Researcher: The target is a phosphate transport regulator from Bacteroidota: MAKGILRRILLPKEEKFFPMFEALADYLFQSAEILAKVIDSPNPAGQEESIKQIKQLEKKADDVAHGVFDALDVTFITPFDREDIHQLTSKMDDVLDYINSASQQIKLYQPQKLLPQFTEMMIVIIHGCQQVQIAVKELRNLKNPENITTACVKINELENLADDIYHKLISELFTSEDNAIELIKNKEILETLEQTTDALEDVSDILKTIIIKSA

The starting design is a 91-residue minibinder: MSEEVREEDKERVKRFIKRRMKSREDIARALKDAGLDDEEEVLEDLPEVLLEVIERLAGRVSLVDDLDIKKEAAEELAEELFEKWRKVKRE

Co-folded model of the target and the binder:
Amino acid sequence: MAKGILRRILLPKEEKFFPMFEALADYLFQSAEILAKVIDSPNPAGQEESIKQIKQLEKKADDVAHGVFDALDVTFITPFDREDIHQLTSKMDDVLDYINSASQQIKLYQPQKLLPQFTEMMIVIIHGCQQVQIAVKELRNLKNPENITTACVKINELENLADDIYHKLISELFTSEDNAIELIKNKEILETLEQTTDALEDVSDILKTIIIKSA
Amino acid sequence: MSEEVREEDKERVKRFIKRRMKSREDIARALKDAGLDDEEEVLEDLPEVLLEVIERLAGRVSLVDDLDIKKEAAEELAEELFEKWRKVKRE
């Protein structure tokens, strides 16, 4: 009698965390794709439904993140380091927060147009979110972390590319935009997109830590 | 193998296990929340179940291949956690 109850309390309960990580990763990817459509529009501020959808995804992600934190409180033994579960969840939520912030800035600032290189930045962000999707699906198999390691390498390469795109865009913005207010609008949104790629690199750093600690 | 390397491997196994356990490490609190803290059957069965769970986790450590070291680490940690539970119950 007591052994059965004790086992139920003390045995690892891994299955509930992984669907939540996967849901977060899916929301990251979905929000990045929608933001890319907003940025590619001839009138990006007029993409009201898409911007609303990104905000809804941010709320869903926040609910899932709270679900992870609640699960940590009631789970005695976790699938990997409890601190890393918390950090992974927080860093993934940050990525979506930045994507939502960029969409809200577009709505608030009403830029006349965004430079074409914003599309290049969104391609990088979408690919980074895809690599996060791959990595979190592989968290069930930490004994064979090759796919997670590969995803982390690709995220780091994407962040380096984003930094190069950022510097080229800043240079072009200051040399080609005569309207100081439009320059500021574009610059602020670009900085938020660059912060998004920094947040993706932070996710890869936590994933690397998880692999090292799980050896 | 030196005694220092052996002790380092045991600590690696223990650290791996502790990272996955609830941060408060208070088995007594978990049992009290479940309403099991005063049952005689719990006192008799807890050491065995603790060891079973901890041995299962020790088996996941890939950087330590020595099964005797894993078993020793698991036994030492299970005893430590059981003694912490007994101490909290007395207080």
């Amino acid at each position: 009698m007591a052994k059965g109850i004790l086992r139920r309390i003390l045995l690892p309960k891994e299955e509930k965390f992984f669907p939540m990580f996967e849901a977060l990763a899916d929301y990251l990817f979905q929000s990045a794709e929608i933001l890319a459509k907003v940025i590619d529009s001839p009138n990006p501020a007029g993409q009201e439904e898409s911007i609303k959808q990104i905000k809804q995804l941010e709320k869903k992600a926040d609910d899932v993140a709270h679900g992870v934190f609640d699960a940590l409180d009631v789970t005695f033994i976790t699938p990997f380091d409890r601190e890393d579960i918390h950090q992974l969840t927080s860093k993934m939520d940050d990525v979506l927060d930045y994507i939502n912030s960029a969409s809200q800035q577009i709505k608030l600032y009403q830029p006349q147009k965004l430079l074409p290189q914003f599309t290049e930045m969104m391609i990088v962000i979408i690919h980074g979110c895809q690599q996060v999707q791959i990595a979190v699906k592989e968290l069930r198999n930490l004994k064979n972390p090759e796919n997670i390691t590969t995803a982390c390498v690709k995220i780091n390469e994407l962040e380096n590319l984003a930094d190069d795109i950022y510097h080229k865009l800043i240079s072009e913005l200051f040399t080609s935009e005569d309207n100081a207010i439009e320059l500021i609008k574009n610059k602020e949104i670009l900085e938020t997109l660059e912060q998004t790629t920094d947040a993706l690199e932070d996710v890869s750093d936590i994933l690397k830590t998880i692999i090292i600690k799980s050896a | 193998m030196s005694e220092e390397v052996r002790e380092e491997d045991k600590e690696r196994v223990k650290r791996f296990i502790k990272r996955r356990m609830k941060s408060r490490e208070d088995i007594a609190r978990a049992l009290k929340d479940a309403g099991l803290d005063d049952e005689e059957e719990v006192l008799e069965d807890l050491p065995e179940v603790l060891l079973e769970v901890i041995e299962r986790l020790a088996g996941r450590v890939s950087l330590v291949d020595d099964l005797d070291i894993k078993k020793e680490a698991a036994e030492e940690l299970a005893e430590e956690l059981f003694e912490k539970w007994r101490k909290v119950k007395r207080e």

Where do they meet?

Modeller: Binder helix 3 lies against the target's N-terminal helix, with its hydrophobic L6 and L10 and basic K3 and R7. Binder residues 19 to 22 follow the target's loop from F76 to D81, and the target's C-terminus lies nearby. All structures and outcomes here are computed predictions, not measurements. Each step is compared with the reference, the best design so far.

Researcher: What does L36M+E48D+V53T do?

Modeller: It ranks far lower, with no reliable pose. In the reference, loop residue L36 touches target I5, while on helix 3, E48 pairs with target K3 and V53 meets target L10, L11 and I77. A shorter acid or a hydroxyl in that greasy patch could hurt, but neither is isolated.

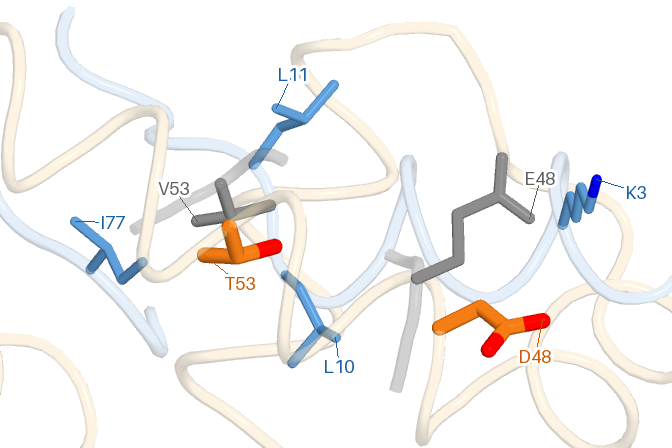
V53T and E48D are overlaid on the reference pose near target K3, L10, L11 and I77, with old side chains gray, new ones orange and target residues blue. Dashes in these pictures mark polar contacts in a single prediction; the description keeps to bonds found in a majority of the models.

Researcher: And R19Y+L63I?

Modeller: It is far inferior by the score. R19, on helix 1, forms a salt bridge with target D81, and loop residue L63 touches target A215. Tyrosine cannot supply that charge, but the variant's placement is uncertain and either swap could be responsible.

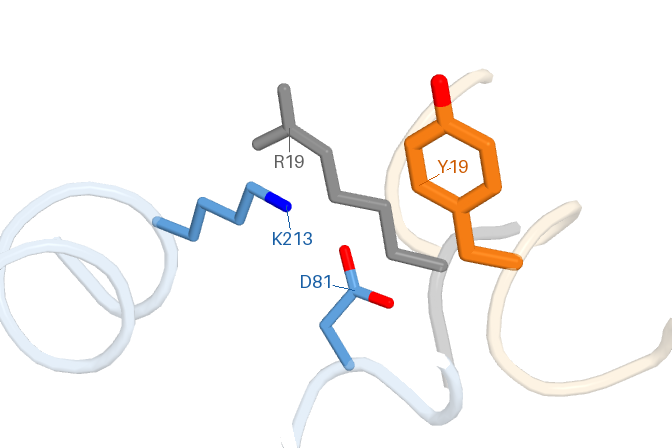
R19Y is overlaid near target D81 and K213.

Researcher: What about R60K?

Modeller: The ranking is about level, so the reference stays. Either basic side chain at this helix 3 position forms a salt bridge with target E14.

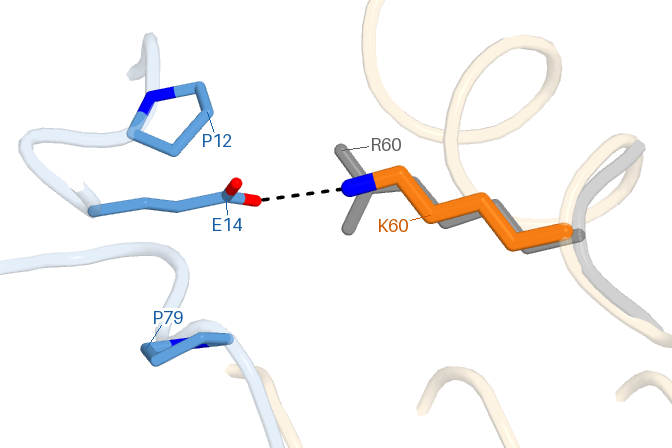
R60K is shown with target P12, E14 and P79.

Researcher: And R60W?

Modeller: The modelled interaction gets much weaker, and no convincing pose emerges. Tryptophan gives up the charge pairing with target E14, and its bulk may fit poorly.

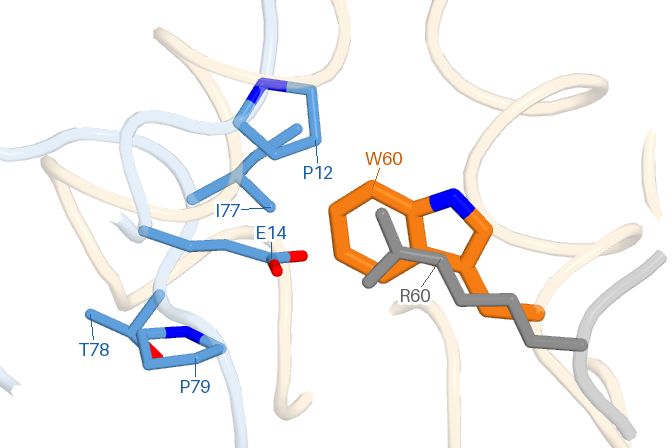
R60W is overlaid near target P12, E14 and P79.

Researcher: How does F16L fare?

Modeller: It ranks far lower. F16, on helix 1, rests against target S214, whereas the variant has no dependable placement. Leucine may fill the ring's space inadequately.

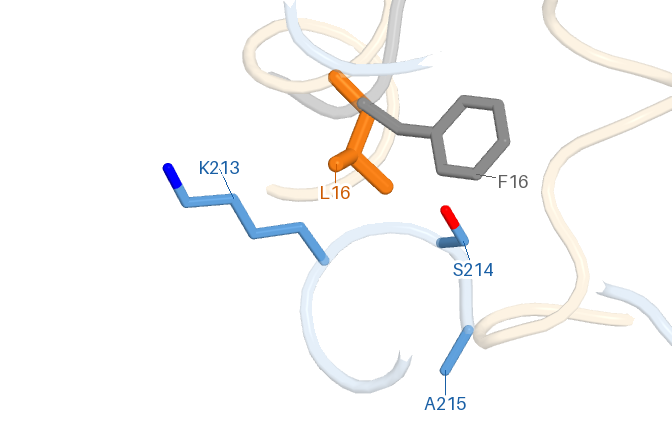
F16L is overlaid near target K213, S214 and A215.

Researcher: What happens with E41I?

Modeller: By the score it is far inferior, and its pose is unresolved. E41, on helix 3, only touches target A2, which hardly explains so large a loss.

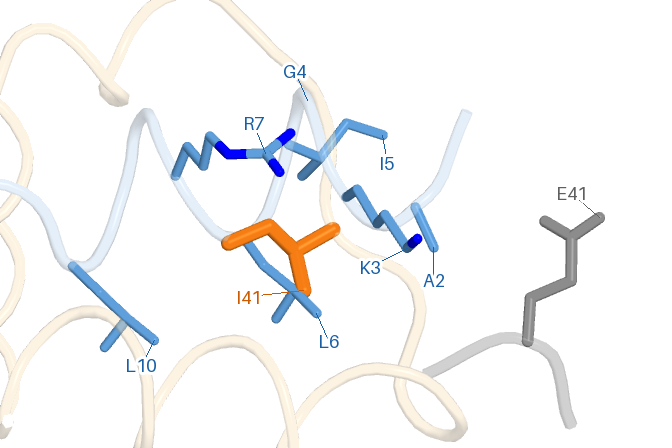
E41I is overlaid near target A2, K3 and L6.

Researcher: And L50G?

Modeller: The modelled interaction becomes much weaker, without a trustworthy pose. L50 merely grazes target L10, so the likelier cause is internal: glycine removes packing and may destabilize helix 3.

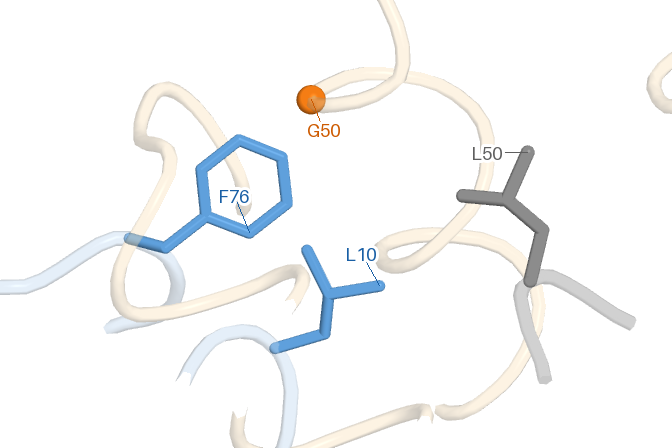
L50G is overlaid near target L10 and F76.

Researcher: What does V61T+K84E do?

Modeller: It ranks far higher and becomes the reference. Loop residue V61 only brushes target A215, whereas T61 sits against target S214. Position 84, on helix 4, has no steady target contact either way. Elsewhere, binder R20 trades a hydrogen bond to target S214 for a salt bridge with target D81, and binder A30 and L31 reach target I9. Binder F16 leaves target S214, and binder V49 leaves target K3. The interface seems to resettle, though neither swap can take sole credit.

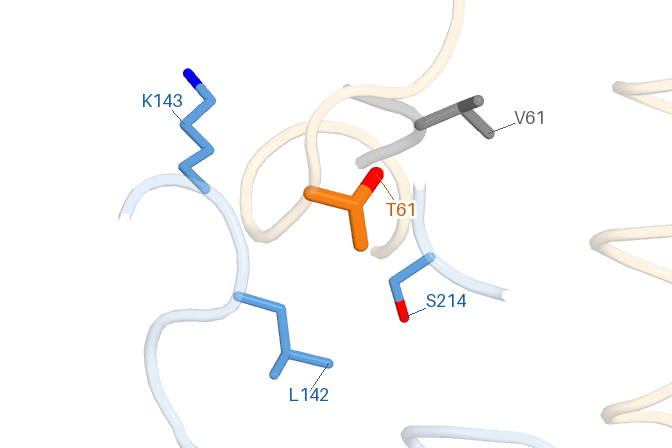
V61T is shown in the new pose with target L142, K143 and S214.

Researcher: How about L46G+R60K?

Modeller: It is far inferior by the score and cannot be placed reliably. In the reference, L46 meets target L6, while R60 engages target E14, F18 and R140. Since lysine is tolerated earlier, another glycine in helix 3 is the likelier culprit.

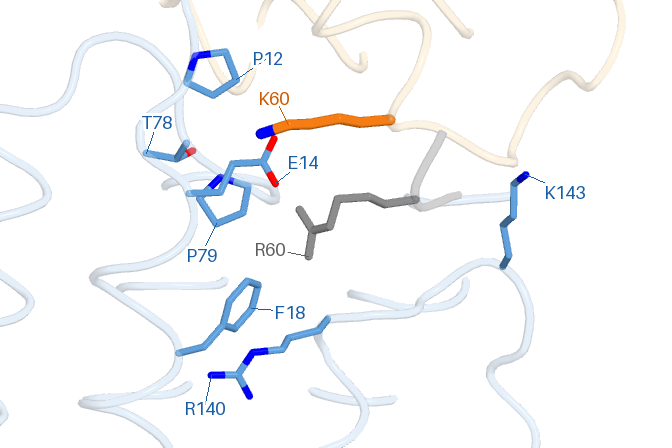
R60K is overlaid near target E14, F18 and R140.

Researcher: And V49W+L57S?

Modeller: The modelled interaction gets far weaker, leaving no credible pose. On helix 3, V49 nestles among target L6, R7 and L10, and L57 meets target P12, E14 and P79. Tryptophan may crowd the first site, or serine underfill the second.

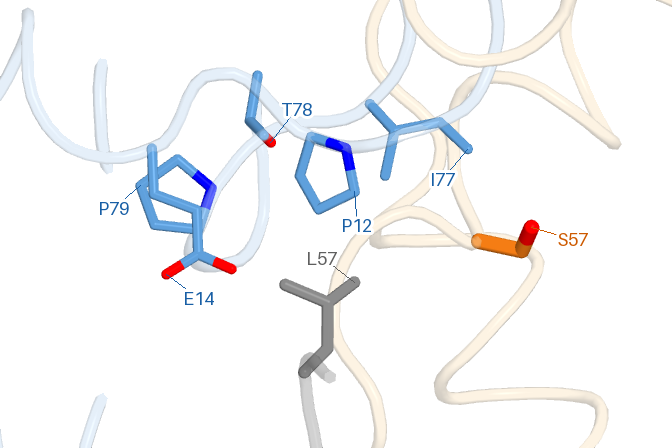
L57S is overlaid near target P12, E14 and P79.

Researcher: What comes of R19L+L81T?

Modeller: It ranks about the same and is not kept. L19 loses the salt bridge to target D81 but still touches it, adds target K213, and retains the backbone hydrogen bond to target R82. On helix 4, T81 gives up leucine's contact with target L10, which binder I27 now reaches. The charge at 19 appears dispensable in this combination.

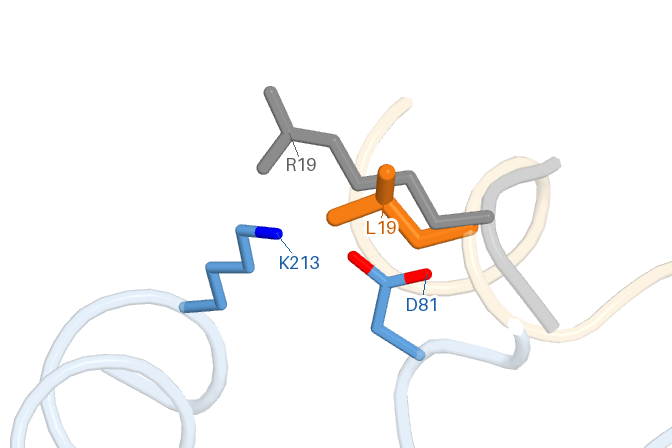
R19L is shown with target D81 and K213.

Researcher: And L81E?

Modeller: That ranks far lower, with an uncertain pose. Losing contact with target L10 seems insufficient as a cause, since threonine loses it too. A charge in hydrophobic surroundings may be the problem.

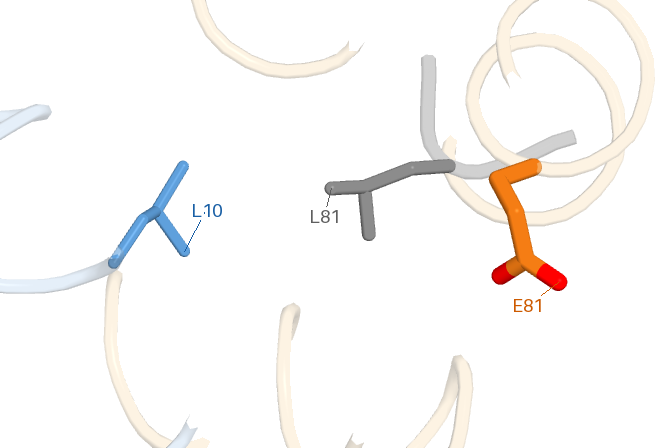
L81E is shown with target L10.

Researcher: What about L57V+A58D+T61Q?

Modeller: This step is inferior by the score. V57 loses leucine's contacts with target P12, E14 and P79. Neighbouring position 58, previously without steady contact, just grazes target K143. Q61 exchanges threonine's packing against target S214 for glancing contacts. Looser packing plausibly explains the combined loss.

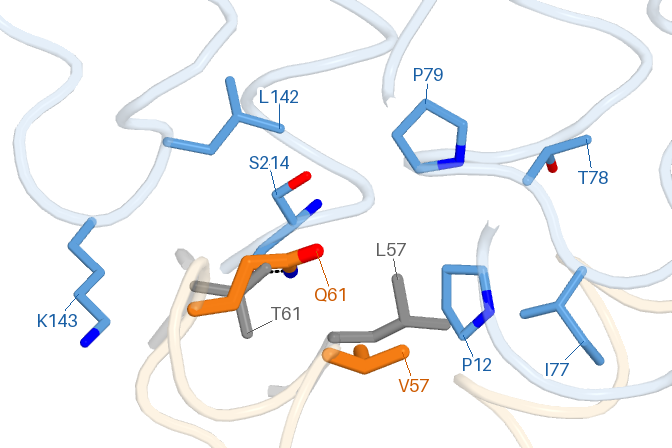
T61Q and L57V are shown with target P12, P79, K143 and S214.

Researcher: And R19E+L57F?

Modeller: The modelled interaction gets weaker. E19 keeps its backbone bond but puts a negative charge beside target D81, which loses its salt bridges to binder positions 19 and 20. F57 shifts from target P12 and E14 toward target I77 and T78. Repulsion is a reasonable suspect, though the ring may contribute.

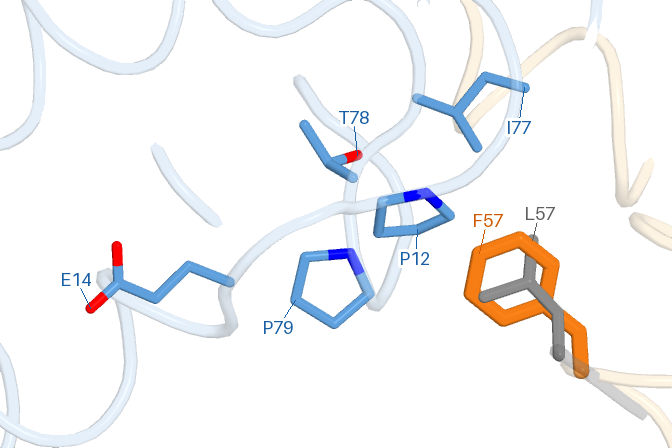
L57F is shown with target P12, E14, I77, T78 and P79.

Researcher: What does R60K alone do on this reference?

Modeller: It ranks higher and is carried forward. K60 keeps the salt bridge to target E14 and backbone bonds with target L142 and K143, while dropping arginine's contacts with target F18 and R140. Those contacts don't explain the gain, but the earlier neutral result shows that a swap's value can depend on its background.

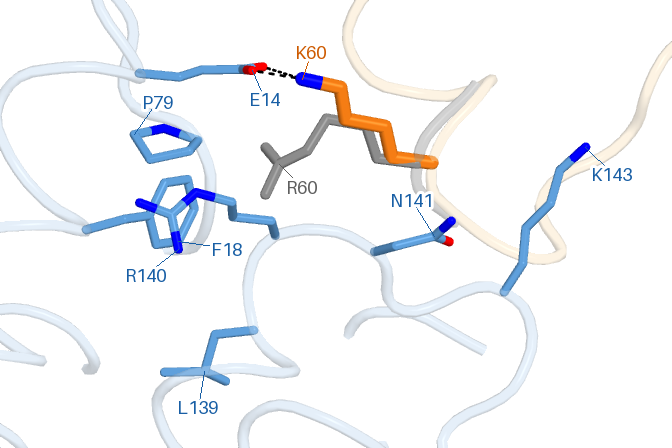
R60K is shown with target E14, F18, R140 and K143.

Researcher: How does L31A+R56Q+S62N fare?

Modeller: It is superior by the score and becomes the reference. Loop residue N62 keeps serine's hydrogen bond to the backbone of target K143, packs against that residue, and adds a backbone bond with target S214. On helix 3, Q56 removes a positive charge near target R7 and moves from target L11 to P12. On helix 2, A31 surrenders most of leucine's contact with target L6 and I9. Added bonding and reduced repulsion may outweigh that loss, but the swaps are not separated.

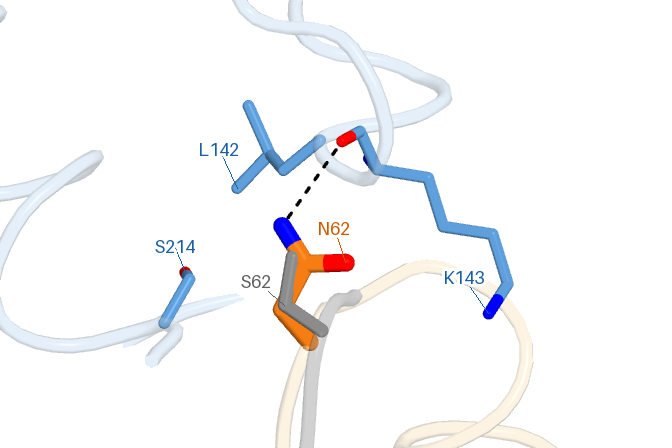
S62N is shown with target L142, K143 and S214.

Researcher: And M21Y+E52Q?

Modeller: It ranks lower. Loop position 21 touches target I77 with either side chain, while on helix 3, Q52 turns a salt bridge with target R7 into a hydrogen bond. Binder R19 also loses its backbone bond to target R82. The missing charge or tyrosine's bulk could be responsible.

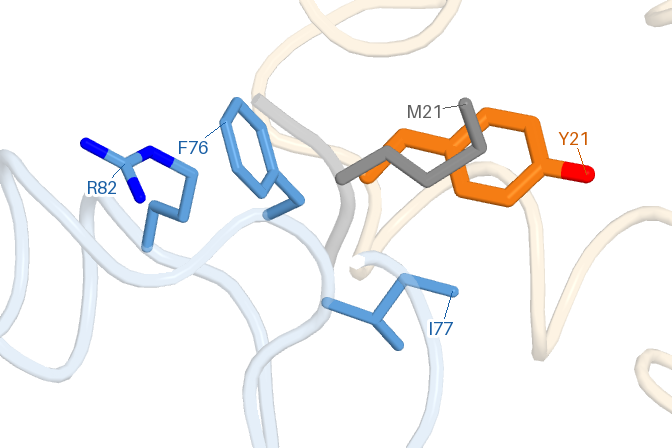
M21Y is shown with target F76, I77 and R82.

Researcher: What about R12Q+K22Q+A30L?

Modeller: The modelled interaction gets much weaker. Loop residue Q22 keeps backbone hydrogen bonding but loses lysine's salt bridge with target D73. On helix 2, A30 fits against target I9 and F76, whereas the larger L30 only skims them. Position 12, on helix 1, grazes target A215 either way. Lost charge pairing and poorer fit may both matter.

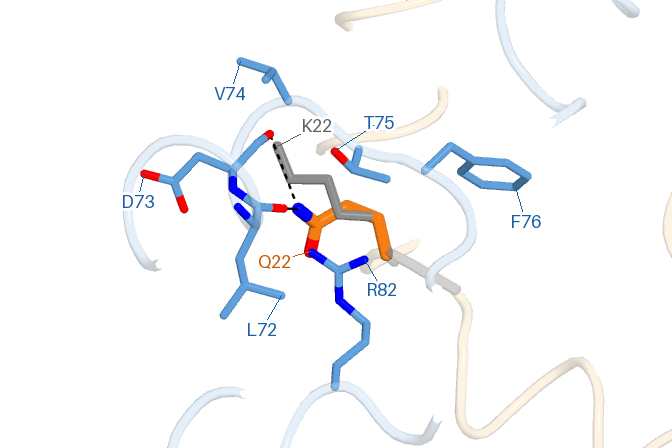
K22Q is shown with target L72, D73, F76 and R82.

Researcher: Which design is best overall?

Modeller: The one carrying L31A+R56Q+R60K+V61T+S62N+K84E, which ranks far higher than the start and has a confidently predicted interface: MSEEVREEDKERVKRFIKRRMKSREDIARAAKDAGLDDEEEVLEDLPEVLLEVIEQLAGKTNLVDDLDIKKEAAEELAEELFEEWRKVKRE

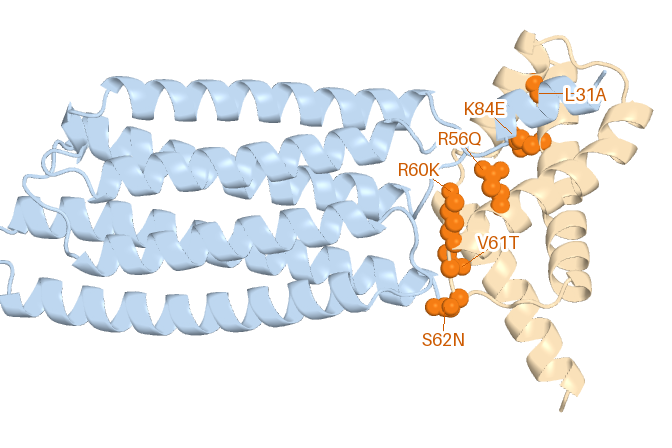
The final complex shows the target in pale blue and the binder in pale orange, with side chains changed from the start as orange spheres.

Researcher: What does this target want from a binder?

Modeller: The predictions favor aliphatic side chains at binder 46, 49 and 53 against the patch of target L6, L10, L11 and I77, with leucine at 57 and a small residue at 30. Around these they favor complementary charges: binder E48 and E52 facing target K3 and R7, and binder R20 and K22 facing target D81 and D73. Much of this rests on contacts and combined swaps.

Backbone hydrogen bonds hold binder 19, 20 and 22 along target 76 to 82, while binder K60 and the compact polar T61 and N62 suit target L142, K143 and S214. The predictions also favor keeping binder F16, E41 and L50, despite their sparse contacts, and avoiding glycine in helix 3, tryptophan at 60 and possibly 49, and an acid at 81 and probably 19.